Side-chain edits in an antibody Fv directed at a SPOR domain-containing protein

The target, a SPOR domain-containing protein from Roseobacteraceae, had the sequence: MTPQKRIPLSLLGAATGLILASLATGAQAACYVEFKAKKDNPLQLFHEVVRIEGPCTQANARAQLQQRLARQGITLLKVMSVRDE

The starting antibody Fv was: VH: DVQLQESGPSLVKPSQTLSLTCSVTGDSISSGEWSWIRKFPGNRLEYMGYVFPRGFTNYNPSLKSRISITRDTSKNQYYLDLNSVTTEDTATYYCANLYFGYWGQGTLVTVSA VL: DIVLTQSPATLSVTPGNSVSLSCRASQSVDELLHWYQQKSHESPRLLIKYTSVLESGIPSRFRGRGRGTRFRLSINSVETEDFGMYFCQQDVDPLSTFGGGTKLEIK

Predicted starting complex, target first:
Amino acid sequence: MTPQKRIPLSLLGAATGLILASLATGAQAACYVEFKAKKDNPLQLFHEVVRIEGPCTQANARAQLQQRLARQGITLLKVMSVRDE
Amino acid sequence: DVQLQESGPSLVKPSQTLSLTCSVTGDSISSGEWSWIRKFPGNRLEYMGYVFPRGFTNYNPSLKSRISITRDTSKNQYYLDLNSVTTEDTATYYCANLYFGYWGQGTLVTVSA
Amino acid sequence: DIVLTQSPATLSVTPGNSVSLSCRASQSVDELLHWYQQKSHESPRLLIKYTSVLESGIPSRFRGRGRGTRFRLSINSVETEDFGMYFCQQDVDPLSTFGGGTKLEIK
């Protein structure tokens, strides 16, 4: 078994072509979410910041990320923080 | 090779602010989790907190009112400020990136009158 | 916070014998549990990630196992270079936490 190289989730998302994060659509405030997640077989831990759409709240972040990550076989562990910019 | 190096005072008086710098070579601090960890006399390790891309931070609740972790990506350095220190803050301080298993050499900081 | 409890606090062993160190979590950390060795005057050294994956350069006499809340680090045929402190670390919570450590010393 070769050692597993850790890869940032943002690179994985781009590499797989699954991009659900909306790019900034103008001068509107952007909501950024810091989160931890995992993927099994092999086990990998992700710690990333991504942009989300809609209300900048813990609840919206969790719902949106769970859905986006599940499509890649990735389990959301925790939303660490959300921040309007 | 990636190297982390702590720098700052080895002696700080009670009630002052302890300020340390971590200088990183061989990798960029613009991504990833960059942490401060301390080891007390008696070998207990305490995770103090981290700084993350876009300025996100997270701090140990026991230190939350006293701790600040910041970074300067242009210098590839990140910093620890711990306010209002007491003798109980005497410890060896490490900067680290635990995702890759990177640790600095550690620096002993003694808080004494 | 997830509390990691390591036992025993000190373990005395004659080189050549095998030992097993315990780490217990206050709540499930799945397999996100790592092991470090720290010798005197050195920085911690990552031995095992994700419960059981040996880091590059770590001797095969080290083995990790466990899941959920109960984890063990085994060292088969302890060598003199193995004496020192051993810490477990959980990587599930927003902030990692460390166990209190087990000191492995010569009997």

The site lay mainly on target strands spanning Y32–K38, L45–V49 and L77–E85, with loop residues R6, D40 and L43 also contributing. Numbering is sequential along each chain, and residues not marked heavy-chain or light-chain belong to the target. All structures and binding effects were computed and would need testing by experiment. Each trial was made on, and compared with, the best design so far, termed the working design.

Trial 1. Heavy-chain F52R, R54H and G55I were combined in CDR-H2. The phenylalanine had rested against E34, H47, E48 and V49; the arginine had hydrogen-bonded to Y32, made a backbone hydrogen bond with R83 and formed a salt bridge with E85; the glycine had grazed R83. With these edits, the Fv was predicted to bind far worse. It could not be placed reliably on the target, and no edit could be singled out as the cause.

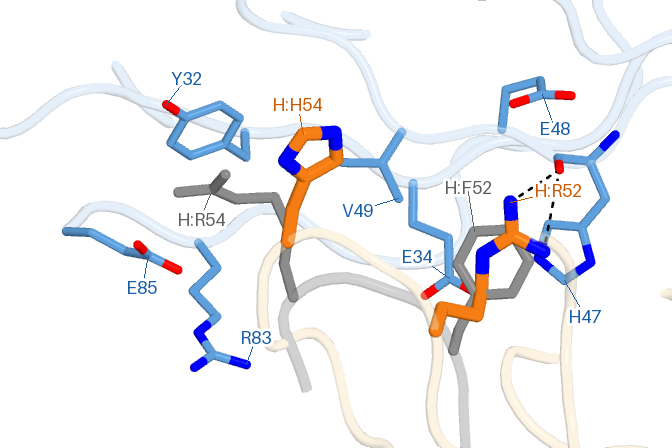
Heavy-chain F52R and R54H near Y32, E34, H47, V49 and E85, with old side chains gray, new ones orange and target residues blue. The close-ups each come from a single predicted structure, whose polar contacts are dashed; the description keeps to bonds found in a majority of the models.

Trial 2. Heavy-chain F52T alone replaced the ring lying against E34, H47, E48 and V49. Predicted binding strength was far lower than for the working design. No dependable pose emerged, probably because a small, polar threonine could not cover the same surface.

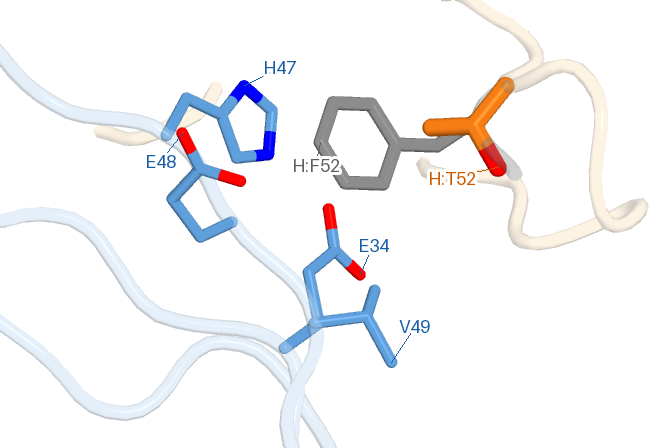
Heavy-chain F52T, overlaid on the earlier design's pose, with E34, H47, E48 and V49.

Trial 3. Heavy-chain E33K reversed the charge of a CDR-H1 residue that touched and hydrogen-bonded to H47. Introducing it left predicted binding essentially intact, and it was not kept. Lysine made the same contacts, suggesting that a long polar side chain of either charge could serve.

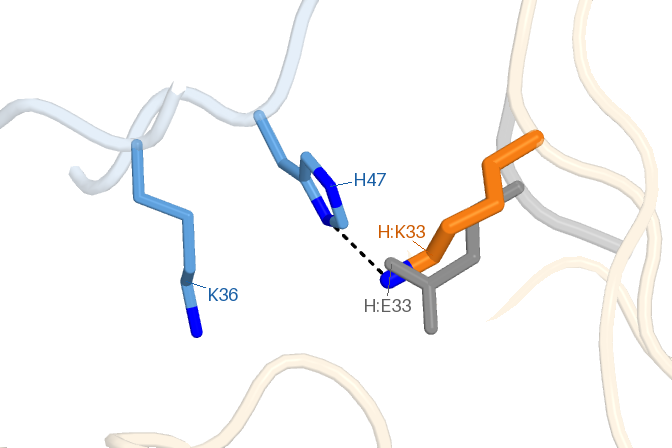
Heavy-chain E33K with K36 and H47.

Trial 4. Light-chain Y50R replaced a CDR-L2 tyrosine resting on L43. Given this edit, the model expected roughly unaltered binding, and the tyrosine stayed. The pose shifted, but arginine still met L43, its aliphatic stem perhaps standing in for the ring.

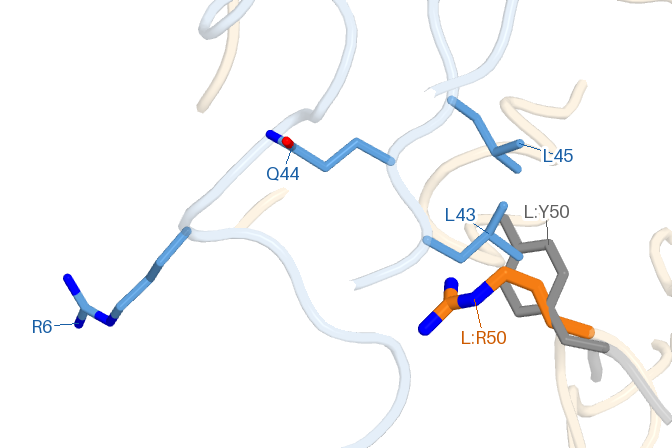
Light-chain Y50R with R6, L43, Q44 and L45.

Trial 5. Heavy-chain Y99Q replaced a CDR-H3 tyrosine lying against R6. The variant was predicted to bind about equally well and was set aside. Glutamine also lay against R6, so this contact apparently did not require an aromatic ring.

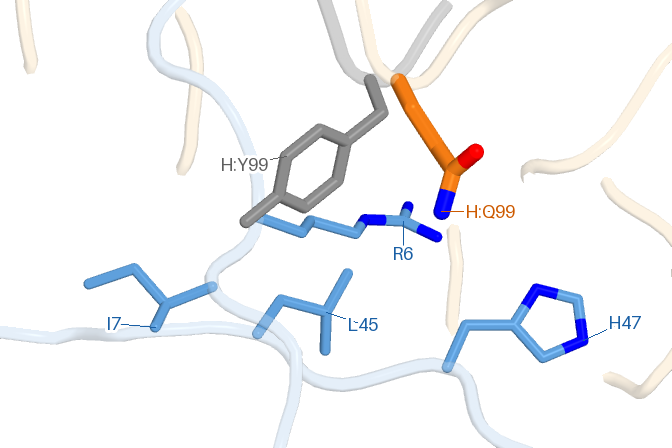
Heavy-chain Y99Q with R6, I7, L45 and H47.

Trial 6. Heavy-chain R54D put an acid in place of the arginine engaging Y32, R83 and E85. Computed binding strength fell far below that of the working design. The complex had no trustworthy arrangement. Aspartate was probably too short to reach Y32 and may have been repelled by E85.

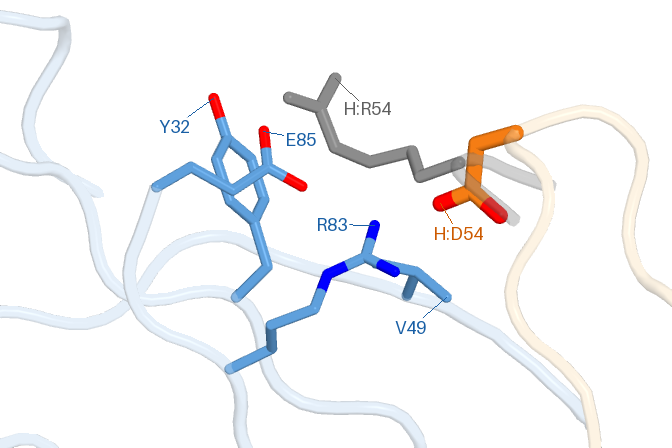
Heavy-chain R54D, overlaid on the earlier design's pose, with Y32, V49, R83 and E85.

Trial 7. Heavy-chain P53N replaced a CDR-H2 proline that only brushed V49. Introducing it raised predicted binding, and the variant became the working design. Asparagine sat more fully against V49, while light-chain Y50 gained contact with Q4. Removing the rigid proline may have let the loop settle closer to the strand.

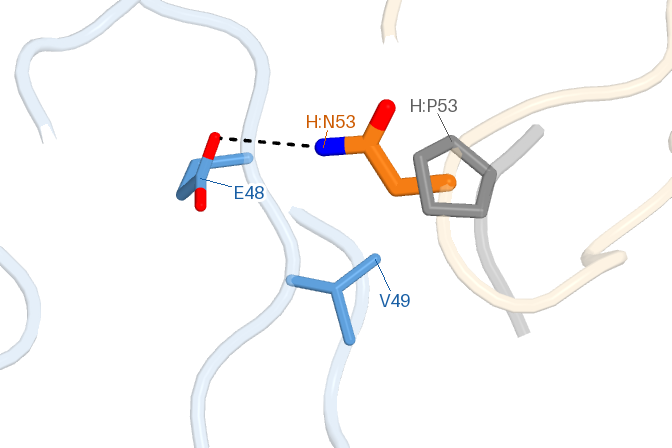
Heavy-chain P53N with E48 and V49.

Trial 8. Heavy-chain F56V shrank a CDR-H2 side chain that spanned Y32, E34, V49 and R83. The model expected greatly diminished binding. Valine reached only E34, and heavy-chain R54 lost its bonds to R83 and E85. The ring thus seemed both to cover the strands and to support the nearby arginine.

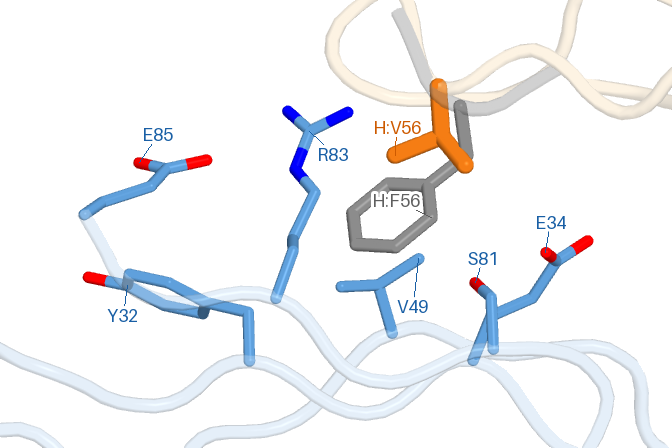
Heavy-chain F56V with Y32, E34, V49, S81, R83 and E85.

Trial 9. Heavy-chain Y99E was combined with light-chain L32A and P94T. In the working design, the tyrosine had contacted K5 and R6 and hydrogen-bonded to the R6 backbone, the leucine had skimmed L43, L45 and L77, and the proline had rested on K78 and M80. With these edits, the Fv was predicted to bind better, and all three were carried forward. Glutamate formed a salt bridge with R6, threonine hydrogen-bonded to K78 while retaining M80, and alanine remained marginal. Light-chain D30 gained a salt bridge with K38, although salt bridges to K36 were lost. Better pairing with these basic residues may have helped, but the edits' separate contributions were unresolved.

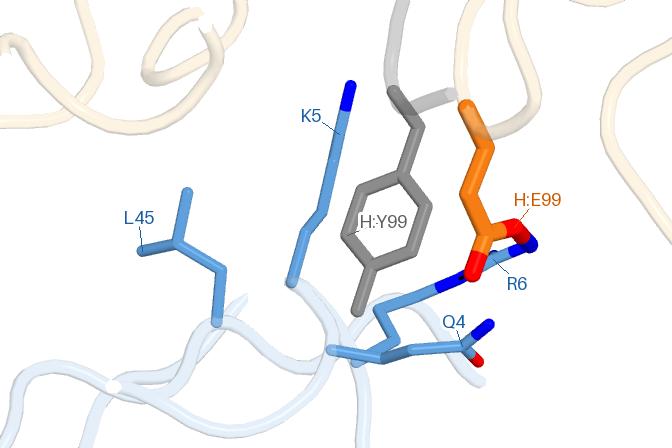
Heavy-chain Y99E with Q4, K5, R6 and L45.

Trial 10. Heavy-chain L98M altered a CDR-H3 residue with no persistent target contact. Predicted binding strength seemed level with the working design, which was retained. Methionine likewise made no lasting contact, consistent with a conservative exchange outside the interface.

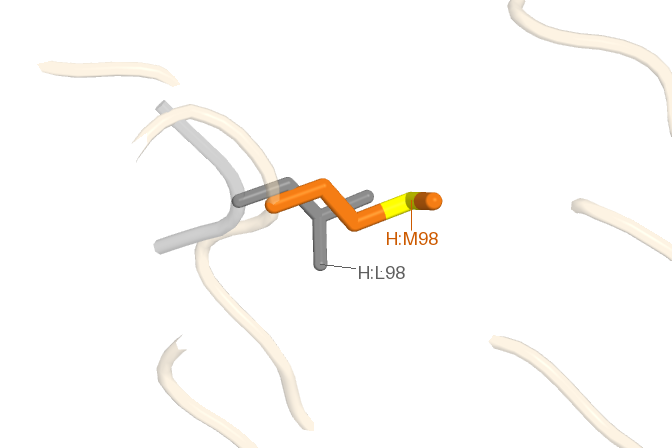
Heavy-chain L98M, with no target residue near enough to be drawn.

Trial 11. Heavy-chain Y50N replaced a CDR-H2 tyrosine that lay against E34 and H47 and hydrogen-bonded to E34. Introducing it lowered predicted binding sharply. The binding mode became uncertain; asparagine, though capable of hydrogen bonding, presumably lacked the necessary reach and surface.

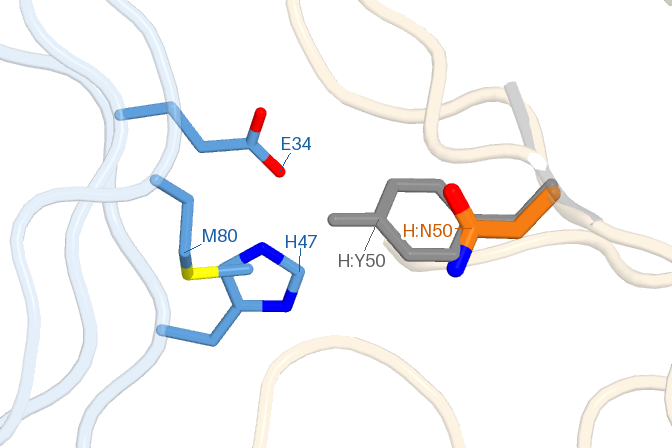
Heavy-chain Y50N, overlaid on the earlier design's pose, with E34, H47 and M80.

Trial 12. Heavy-chain G55D added an acidic side chain where glycine had grazed R83. The model expected little change in binding, and the edit was not adopted. Aspartate stayed at the fringe of R83 without forming a salt bridge, and heavy-chain N53 lost contact with V49. The charge was apparently poorly placed to contribute.

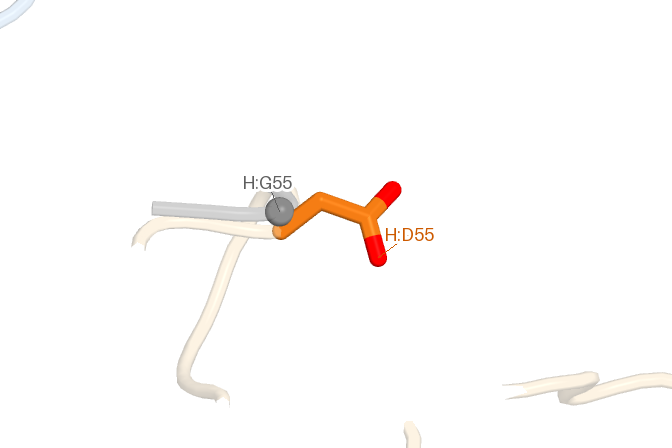
Heavy-chain G55D, with no target residue close enough to appear.

Trial 13. Light-chain V92Y enlarged a CDR-L3 residue that made only glancing contact with K36 and L77. The variant was predicted to bind better and became the working design. In a shifted pose, tyrosine lay against K38, L45 and L77 and hydrogen-bonded to K38. Its ring and hydroxyl seemed to suit this patch of leucines and lysine, outweighing hydrogen bonds lost elsewhere to E34 and K36.

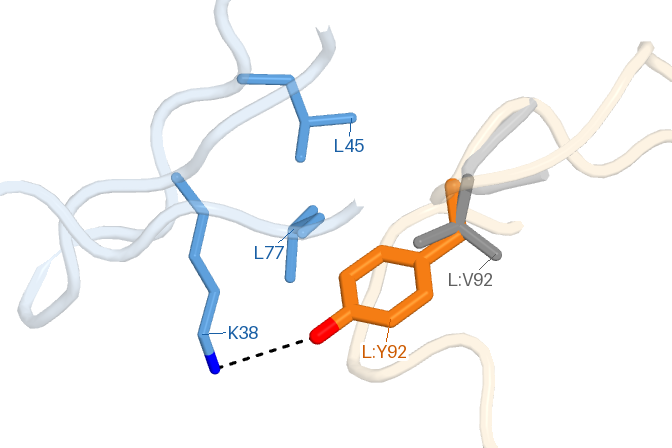
Light-chain V92Y with K38, L45 and L77.

Trial 14. Heavy-chain R54Y substituted a ring for the arginine, which now touched V49 as well as Y32, R83 and E85. Predicted binding strength was lower than for the working design. Tyrosine kept the V49 contact and the backbone hydrogen bond with R83 but lost Y32 and E85, suggesting that bulk could not replace the guanidinium group.

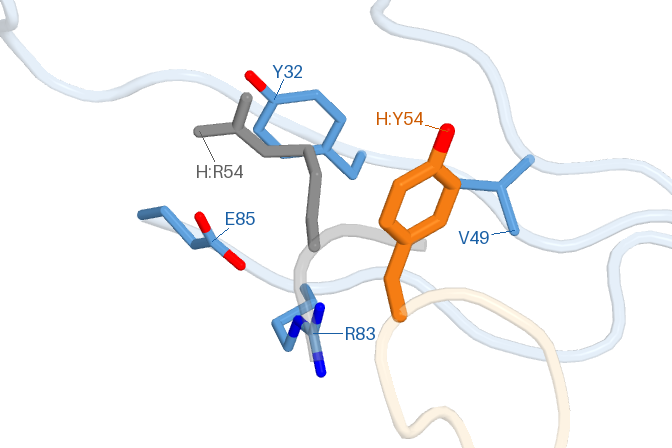
Heavy-chain R54Y with Y32, V49, R83 and E85.

Trial 15. Heavy-chain R54N exchanged the same arginine, with its bonds to Y32, R83 and E85, for a short amide. Introducing it lowered predicted binding. Like tyrosine, asparagine preserved only the V49 and R83 contacts. Both neutral replacements cost less than aspartate had in an earlier background, consistent with a preference for positive charge beside E85.

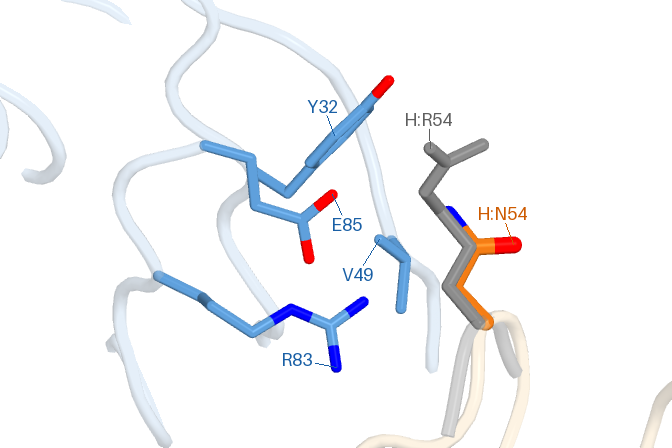
Heavy-chain R54N with Y32, V49, R83 and E85.

The best design overall came from trial 13 and carried heavy-chain P53N and Y99E with light-chain L32A, V92Y and P94T. Its interface was modelled with confidence, and its predicted binding was far better than that of the starting Fv. Its sequence was: VH: DVQLQESGPSLVKPSQTLSLTCSVTGDSISSGEWSWIRKFPGNRLEYMGYVFNRGFTNYNPSLKSRISITRDTSKNQYYLDLNSVTTEDTATYYCANLEFGYWGQGTLVTVSA VL: DIVLTQSPATLSVTPGNSVSLSCRASQSVDEALHWYQQKSHESPRLLIKYTSVLESGIPSRFRGRGRGTRFRLSINSVETEDFGMYFCQQDYDTLSTFGGGTKLEIK

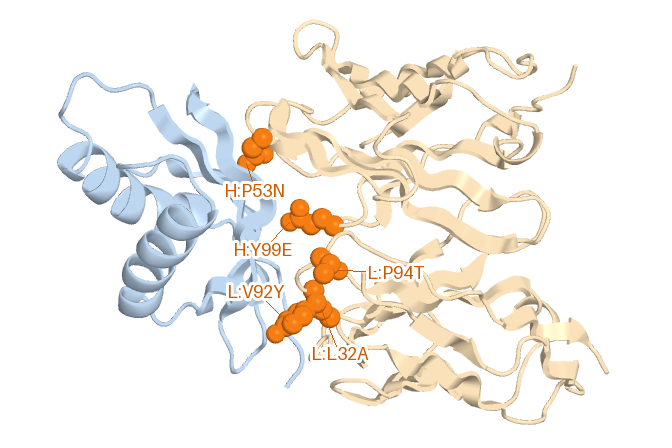
The final complex, with the target pale blue, the binder pale orange and side chains differing from the start as orange spheres.

The predictions favored an interface anchored by CDR-H2, with large aromatic side chains at heavy-chain 50, 52 and 56 covering the strand surface around Y32, E34, H47 and V49. They also favored arginine at heavy-chain 54, reaching Y32 and E85, and asparagine over proline at heavy-chain 53. On the light chain, they favored tyrosine at 92 against K38, L45 and L77, with the acidic light-chain D30 pairing with K38.

Heavy-chain E99 and light-chain A32 and T94 were favored only as a group, and their new side-chain bonds to R6 and K78 were not evident in the final model. Heavy-chain 33, 55 and 98 and light-chain 50 tolerated the single alternatives tried. The changes to avoid, by these predictions, were shrinking the CDR-H2 aromatics and replacing heavy-chain R54, above all with an acid.